Interviewer: The binder covers a surface of helices and loops on the target, an IS204/IS1001/IS1096/IS1165 transposase DDE domain-containing protein from bacteria.

The target is: MNASYASLIKECFPHAKLVVDRFHIVKHLIRSFEDIRLRVMKSFDRNDPIQAKHYRQVKALSRLLITRQDMLVYDKWTKWRNFGWAYLTESEVVERLLSTSDELRIAYAYY

The starting nanobody is: DVQLVESGGGLVQPGGSLRLSCAASESILLVYPLAWYRQGPGEQRELVAVINTRGGPRYADSVKGRFTISRDNAKNMVYLLMSNLRPEDTAVYYCNRGSHEPWGQGTQVTVSS

In silico complex, binder last:
Amino acid sequence: MNASYASLIKECFPHAKLVVDRFHIVKHLIRSFEDIRLRVMKSFDRNDPIQAKHYRQVKALSRLLITRQDMLVYDKWTKWRNFGWAYLTESEVVERLLSTSDELRIAYAYY
Amino acid sequence: DVQLVESGGGLVQPGGSLRLSCAASESILLVYPLAWYRQGPGEQRELVAVINTRGGPRYADSVKGRFTISRDNAKNMVYLLMSNLRPEDTAVYYCNRGSHEPWGQGTQVTVSS
């Protein structure tokens, strides 16, 4: 398996420059997408019914979320239990997961 | 919600070219992948092309080498440049975030001698 260039940079250069963007201040860290997903998942208030649902969805579908954009299927509709057995593509499922958190969406766009 | 509006369709002869446009309503389109789908008469909607947030295009086998998807993030636009058009390319073309409801009105492309 070939590691992505971004993953290789994180493994070989553990020190990262501070990254400041107009919507977020990112501490100088190299972070994997999985670390961001875990932090976002744990940030949901499980005492709130809506956020508890977000927590379960992001947890249960973690393997799909770590799928890179260029590997997602855009044209096969299947049923998804975590979305009430709706017929959705992988692309739509990922879109719904990313809609739970702006941080997750931004991280995914650069992953 | 991000609104996507398709345009640029028309009547063209076989072998001709056409450029479709997809205008996004908001500048945050940089964090959304976009896809072109099409639906011919009596057919199911099918994927034509995808462009991801990092500019990685993918194409259906039927259009590879003839169609080019591109993104202009400064203008909030995605384009589909269609070359060497054939009668079987006749369809309503839709721009979407990966089969996410709702679908737009689409833009009609007709390839006819």
């Amino acid at each position: 398996m070939n590691a992505s260039y971004a993953s290789l940079i994180k493994e070989c250069f553990p020190h990262a420059k501070l990254v400041v963007d107009r919507f977020h201040i990112v501490k100088h860290l190299i972070r994997s997408f999985e670390d961001i997903r875990l932090r976002v998942m744990k940030s949901f208030d499980r005492n709130d019914p809506i956020q508890a649902k977000h927590y379960r969805q992001v947890k249960a579908l973690s393997r799909l979320l770590i799928t890179r954009q260029d590997m997602l299927v855009y044209d096969k509709w299947t049923k998804w239990r975590n979305f009430g057995w709706a017929y959705l593509t992988e692309s739509e499922v990922v879109e719904r997961l990313l809609s739970t958190s702006d941080e997750l969406r931004i991280a995914y766009a650069y992953y | 919600d991000v609104q996507l509006v398709e345009s640029g369709g028309g009547l063209v002869q076989p072998g001709g070219s056409l450029r479709l446009s997809c205008a996004a309503s908001e500048s945050i389109l940089l964090v959304y992948p976009l896809a072109w789908y099409r639906q011919g008469p009596g057919e199911q909607r099918e994927l034509v092309a995808v462009i991801n947030t990092r500019g990685g295009p993918r194409y259906a086998d039927s259009v590879k080498g003839r169609f080019t998807i591109s993104r202009d993030n400064a203008k909030n636009m995605v384009y589909l440049l269609m070359s060497n058009l054939r009668p079987e390319d006749t369809a309503v073309y839709y721009c979407n975030r990966g089969s996410h409801e709702p679908w737009g009105q689409g833009t009609q492309v007709t390839v006819s001698s």

Designer: All structures and binding effects here are computed rather than measured. Numbering runs sequentially along each chain, without an antibody scheme.

Interviewer: Does Gly98Asn, in CDR3, undermine what the starting design does well?

Designer: Yes, predicted binding falls. The glycine backbone hydrogen-bonds to target Thr89 and Ser91, whereas asparagine contacts target Glu95 and Arg96. Binder Arg97 loses its salt bridge to target Glu95, which may contribute. The start remains the incumbent, our best so far.

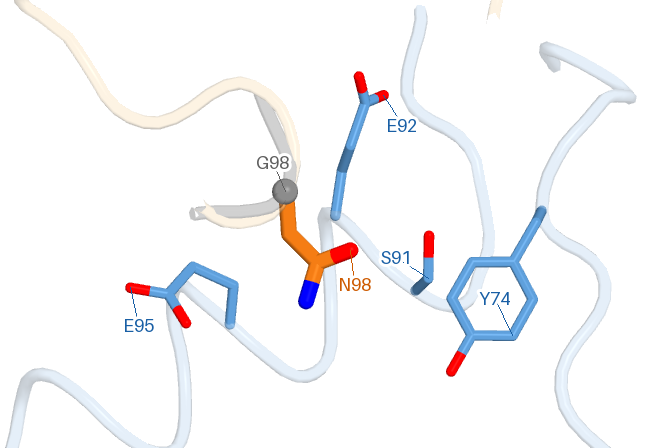
Gly98Asn, with the old residue gray, the new orange, and target Tyr74, Ser91, Glu92 and Glu95 blue. Throughout, dashed lines are the polar contacts of just the one model drawn; the description keeps to bonds found in a majority of the models.

Interviewer: Is Val31Leu/Arg54Lys/His100Leu, with an edit in each CDR, stronger or weaker?

Designer: Stronger, as modelled, and it becomes the incumbent. The longer Leu31 keeps target Arg105 and trades Ala109 for hydrophobic Cys12, Phe13 and Ile106. Lys54 adds a hydrogen bond to target Tyr111's backbone, while Leu100 keeps its packing but loses a hydrogen bond to target Glu92. No single edit can take the credit.

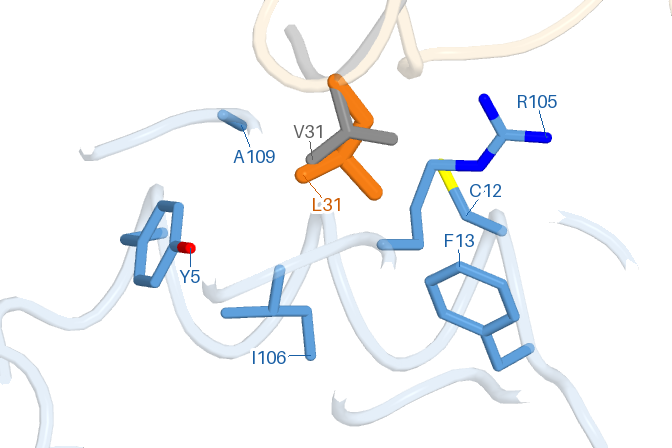
Val31Leu with target Cys12, Phe13, Arg105, Ile106 and Ala109.

Interviewer: Following Thr53Ile, in CDR2, how does the binder compare with the incumbent?

Designer: It is predicted to bind far worse. Threonine hydrogen-bonds to target Gln69 and the Ala109 backbone. Isoleucine lacks its hydroxyl, a plausible cause, though the variant has no reliable pose to inspect.

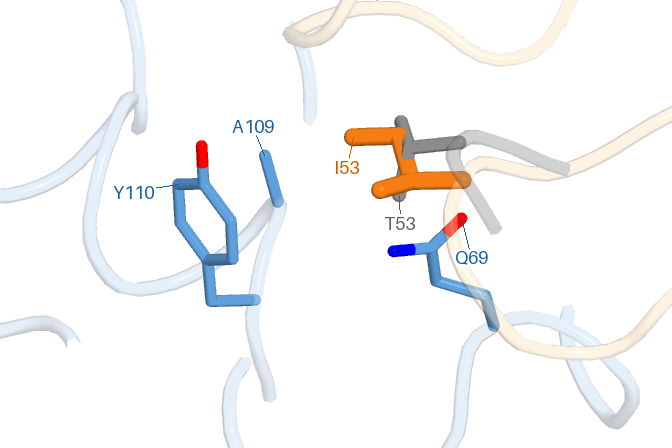
Thr53Ile overlaid on the earlier pose, with target Gln69, Ala109 and Tyr110.

Interviewer: How does Leu29Ile, in CDR1, alter recognition?

Designer: Predicted recognition worsens sharply. Neither residue steadily touches the target, so direct contacts don't explain it. The binder shifts, and its Pro33, Ala35 and Tyr37 lose their hold on target Tyr74.

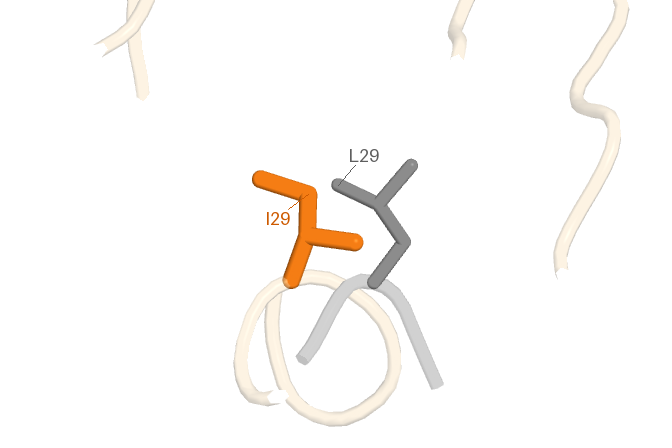
Leu29Ile, with no target residue close enough to draw.

Interviewer: Should I prioritize Ser27Gly, in CDR1?

Designer: No, expected binding falls. Serine's hydrogen bond to target Glu11 disappears, the pose shifts, and packing against target Cys12 and Tyr74 is reduced. Glycine may also loosen the loop.

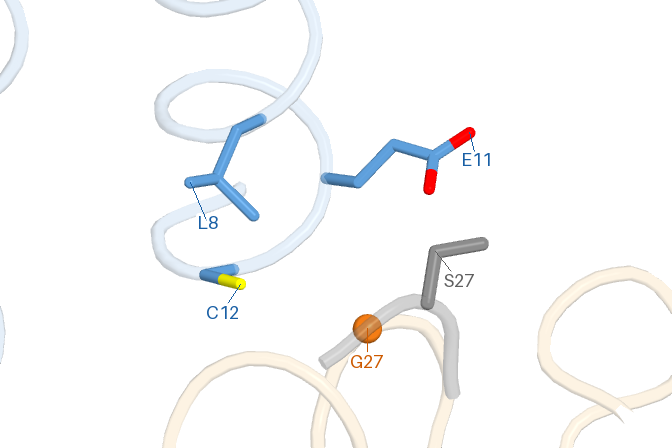
Ser27Gly with target Leu8, Glu11 and Cys12.

Interviewer: Does Arg58Asn, in CDR2, undermine the incumbent?

Designer: Yes, severely, in the prediction. Arginine hydrogen-bonds to the backbone of target Asp70 and Leu72. Asparagine, perhaps too short to reach them, lies against target Tyr74 in a shifted pose.

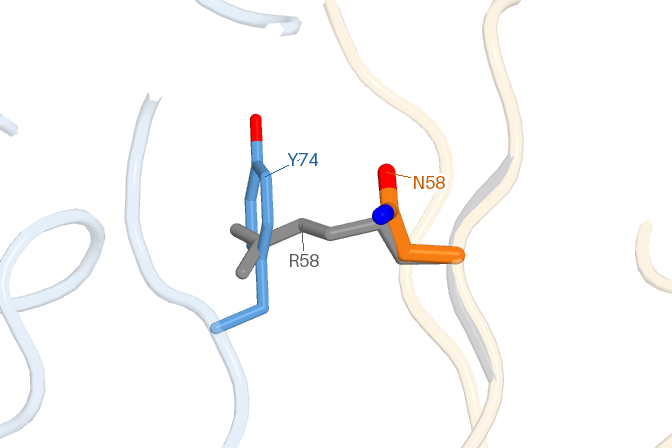
Arg58Asn with target Tyr74.

Interviewer: Pick the word for binding with Pro33Thr, in CDR1: stronger or weaker?

Designer: Stronger, by computation, so it carries forward. Proline rests against target Tyr74, while threonine only grazes target Gln69 and Ser91. The pose shifts: binder Tyr59 gains a backbone hydrogen bond to target Tyr74, and binder Arg97 packs against target Glu95, although the bond to target Glu11 goes. The benefit seems indirect, perhaps from releasing proline's backbone constraint.

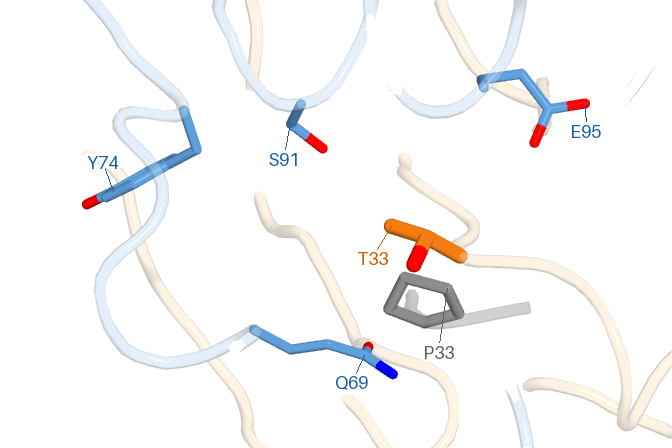
Pro33Thr with target Gln69, Tyr74, Ser91 and Glu95.

Interviewer: After Leu30Phe, also in CDR1, how does binding compare?

Designer: It is predicted to be better, making this the incumbent. Leucine has no steady partner in the current pose, whereas phenylalanine reaches target Tyr110, plausibly a favorable meeting of aromatic rings.

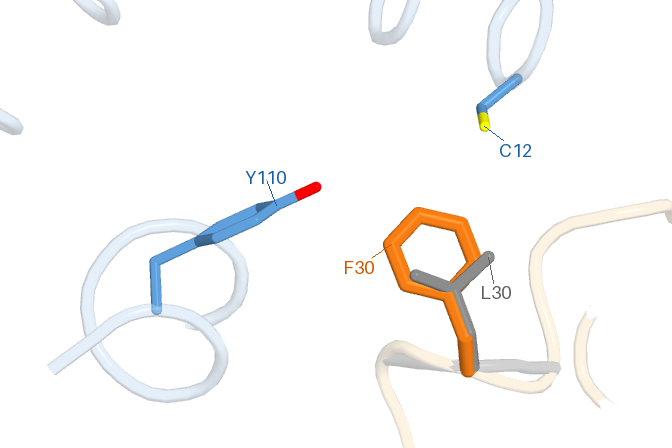
Leu30Phe with target Cys12 and Tyr110.

Interviewer: What does Leu29Ile do to recognition on this incumbent?

Designer: Modelled recognition is about unchanged, and leucine stays. Again, neither residue holds a target contact. The contrast with the earlier round suggests that an edit's cost depends on the surrounding sequence.

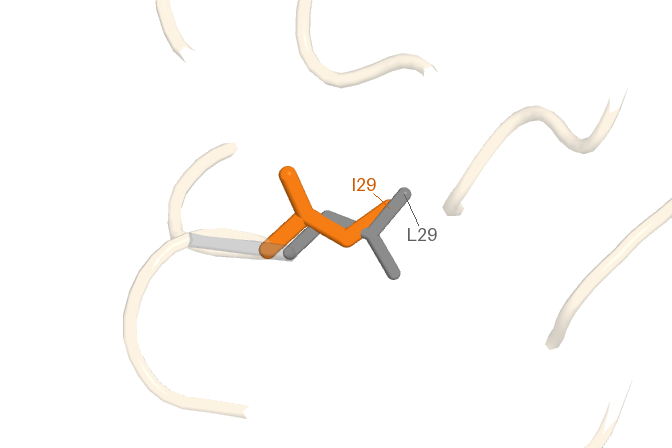
Leu29Ile, with no target residue within drawing range.

Interviewer: Does Arg97Asn, in CDR3, deserve priority?

Designer: No, predicted binding drops steeply. Arginine packs against target Glu95 and forms a salt bridge with it. Neutral asparagine finds no lasting partner, and the binder sits differently. The charge pair apparently outweighs any repulsion from nearby target Arg105.

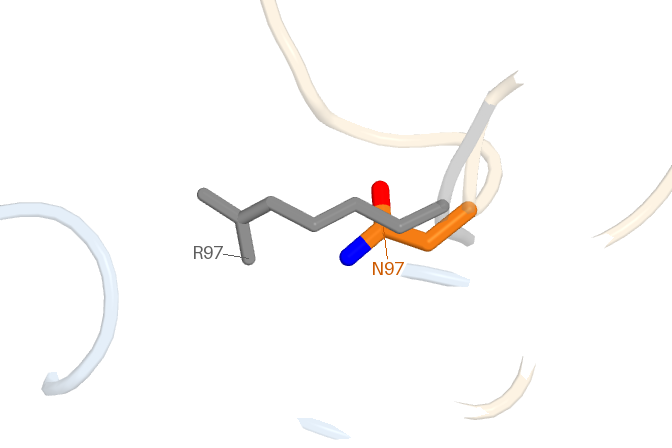
Arg97Asn, with no target residue near enough to show.

Interviewer: Does Thr53His undermine what the incumbent does well?

Designer: Yes, computed binding is far worse. Histidine contacts target Ala109 and bonds to its backbone, but loses threonine's hydrogen bonds to target Gln69. Taken with isoleucine, this suggests the site needs a small side chain with a hydroxyl.

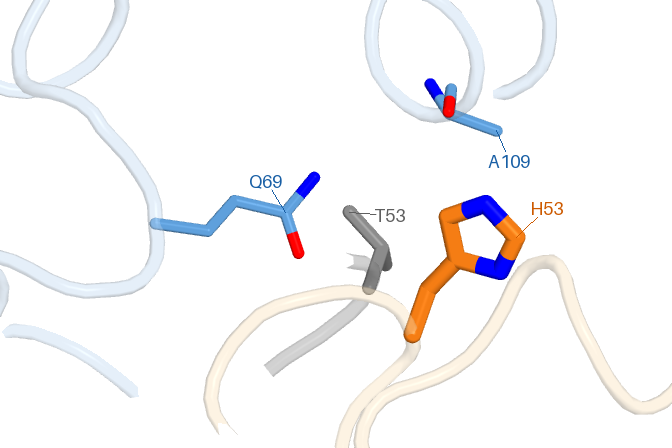
Thr53His with target Gln69 and Ala109.

Interviewer: Is the Arg58Leu variant stronger or weaker?

Designer: Neither; it is predicted to be about equal, and arginine stays. Leucine gives up the bonds to the target's Asp70 and Leu72 backbone but packs against its Tyr74 and Asp75. Nonpolar packing may compensate in a way asparagine cannot, though those rounds start from different incumbents.

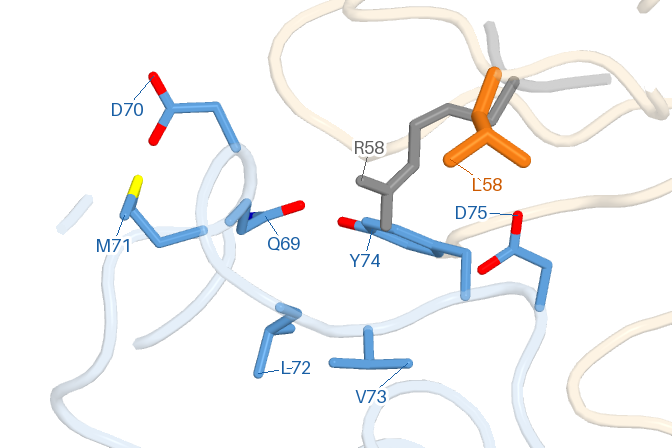
Arg58Leu with target Asp70, Leu72, Tyr74 and Asp75.

Interviewer: Following Phe30Glu, how does the binder compare?

Designer: It binds better in the prediction and becomes the incumbent. Glutamate keeps the packing against target Tyr110 and adds a hydrogen bond to it, which phenylalanine's ring cannot supply. Binder Leu31 now touches that tyrosine too, and both gains may help.

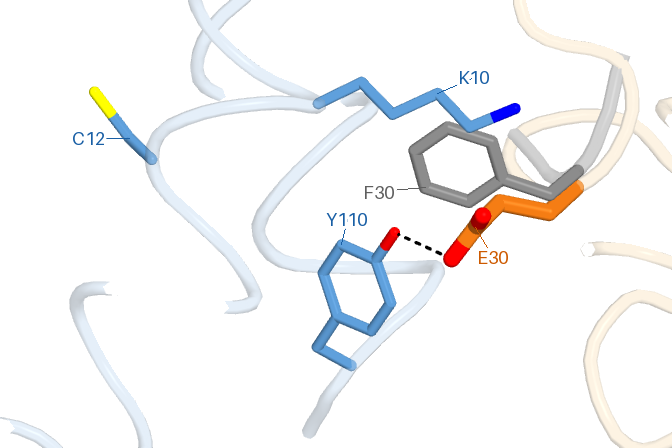
Phe30Glu with target Lys10, Cys12 and Tyr110.

Interviewer: How does Tyr32Gly, in CDR1, change recognition?

Designer: Predicted recognition is far poorer. Tyrosine lies against target Arg105, and the glycine variant cannot be placed with confidence. Removing the ring probably costs both packing and loop rigidity.

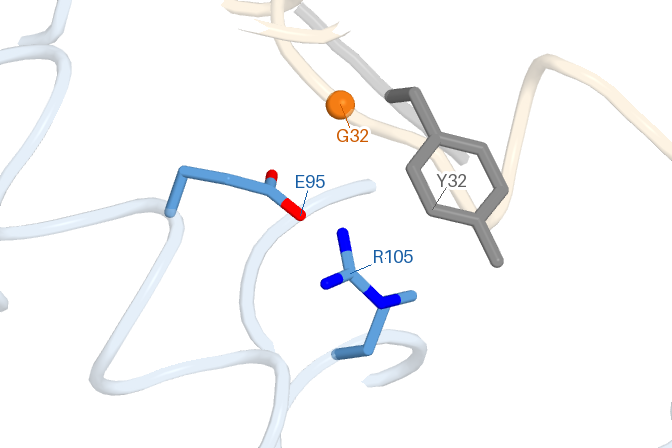
Tyr32Gly overlaid on the earlier pose, with target Glu95 and Arg105.

Interviewer: Should I prioritize Glu26Asp/Asn52His/Ser99Ala, spanning the three CDRs?

Designer: No, expected binding falls a long way. Binder position 26 still has no steady partner, and 52 still touches target Gln69. Ala99 makes a backbone hydrogen bond to target Arg96, which serine only brushes, while binder Lys54 loses its bond to target Ala109's backbone but gains other contacts. Nothing here clearly explains the drop or singles out an edit.

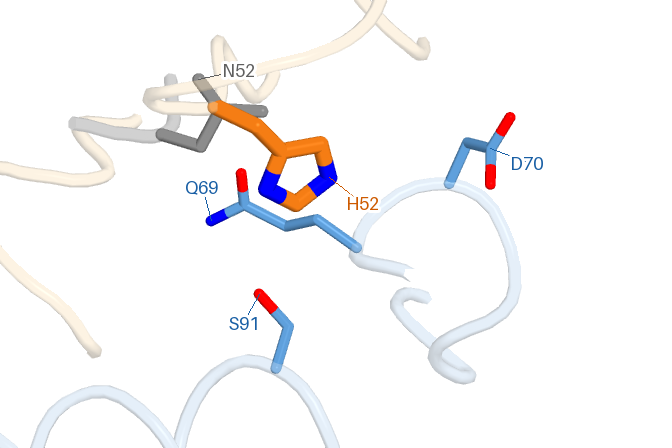
Asn52His with target Gln69, Asp70 and Ser91.

Interviewer: Does Leu31Val/Tyr32Phe/Arg58Asn undermine the incumbent?

Designer: Yes, modelled binding is far weaker. Val31 loses target Ile106 while gaining Ala109 and a backbone bond to Arg105. Phe32 keeps the packing against target Arg105, and Asn58 loses the bonds to target Asp70 and Leu72. Arg58Asn is a suspect given its earlier round, but this combination doesn't isolate it.

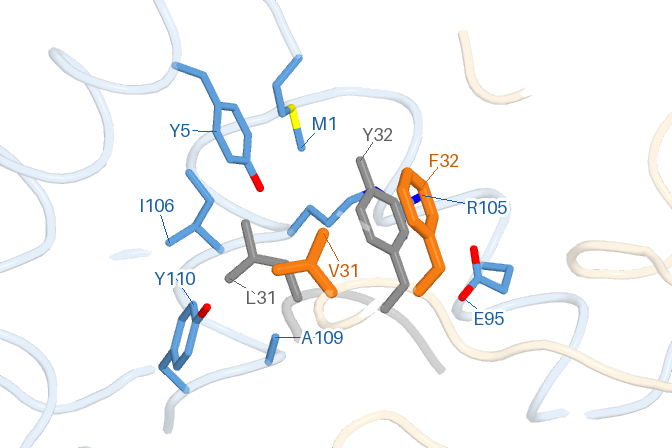
Leu31Val/Tyr32Phe with target Arg105, Ile106, Ala109 and Tyr110.

Interviewer: Which design is best overall?

Designer: The one carrying Leu30Glu/Val31Leu/Pro33Thr/Arg54Lys/His100Leu. It has a confidently modelled interface and is predicted to bind far better than the start.

Its sequence is: DVQLVESGGGLVQPGGSLRLSCAASESILELYTLAWYRQGPGEQRELVAVINTKGGPRYADSVKGRFTISRDNAKNMVYLLMSNLRPEDTAVYYCNRGSLEPWGQGTQVTVSS

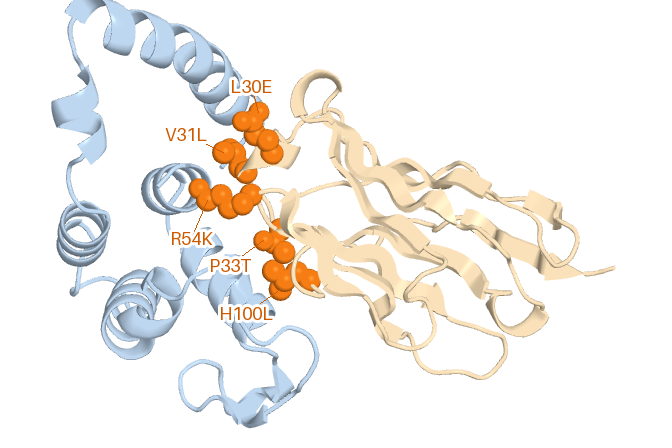
The whole final complex, target pale blue and binder pale orange, with side chains that differ from the start as orange spheres.

Interviewer: What does this target want from a binder?

Designer: The predictions favor a small hydroxyl-bearing Thr53 at target Gln69, a positive Arg97 at target Glu95, and an aromatic Tyr32 against target Arg105. At binder position 30, they favor glutamate, which both packs against and hydrogen-bonds to target Tyr110. Position 58 accepts arginine or leucine beside target Tyr74, which binder Leu47, Val50 and Tyr59 also hold. Threonine is preferred to proline at 33, and Leu31, Lys54 and Leu100 are supported as a group.

They disfavor bulkier replacements at binder position 53, asparagine at 58, 97 or 98, and glycine at 27 or 32. Even a conservative edit at 29, away from direct contact, needs checking in each new background.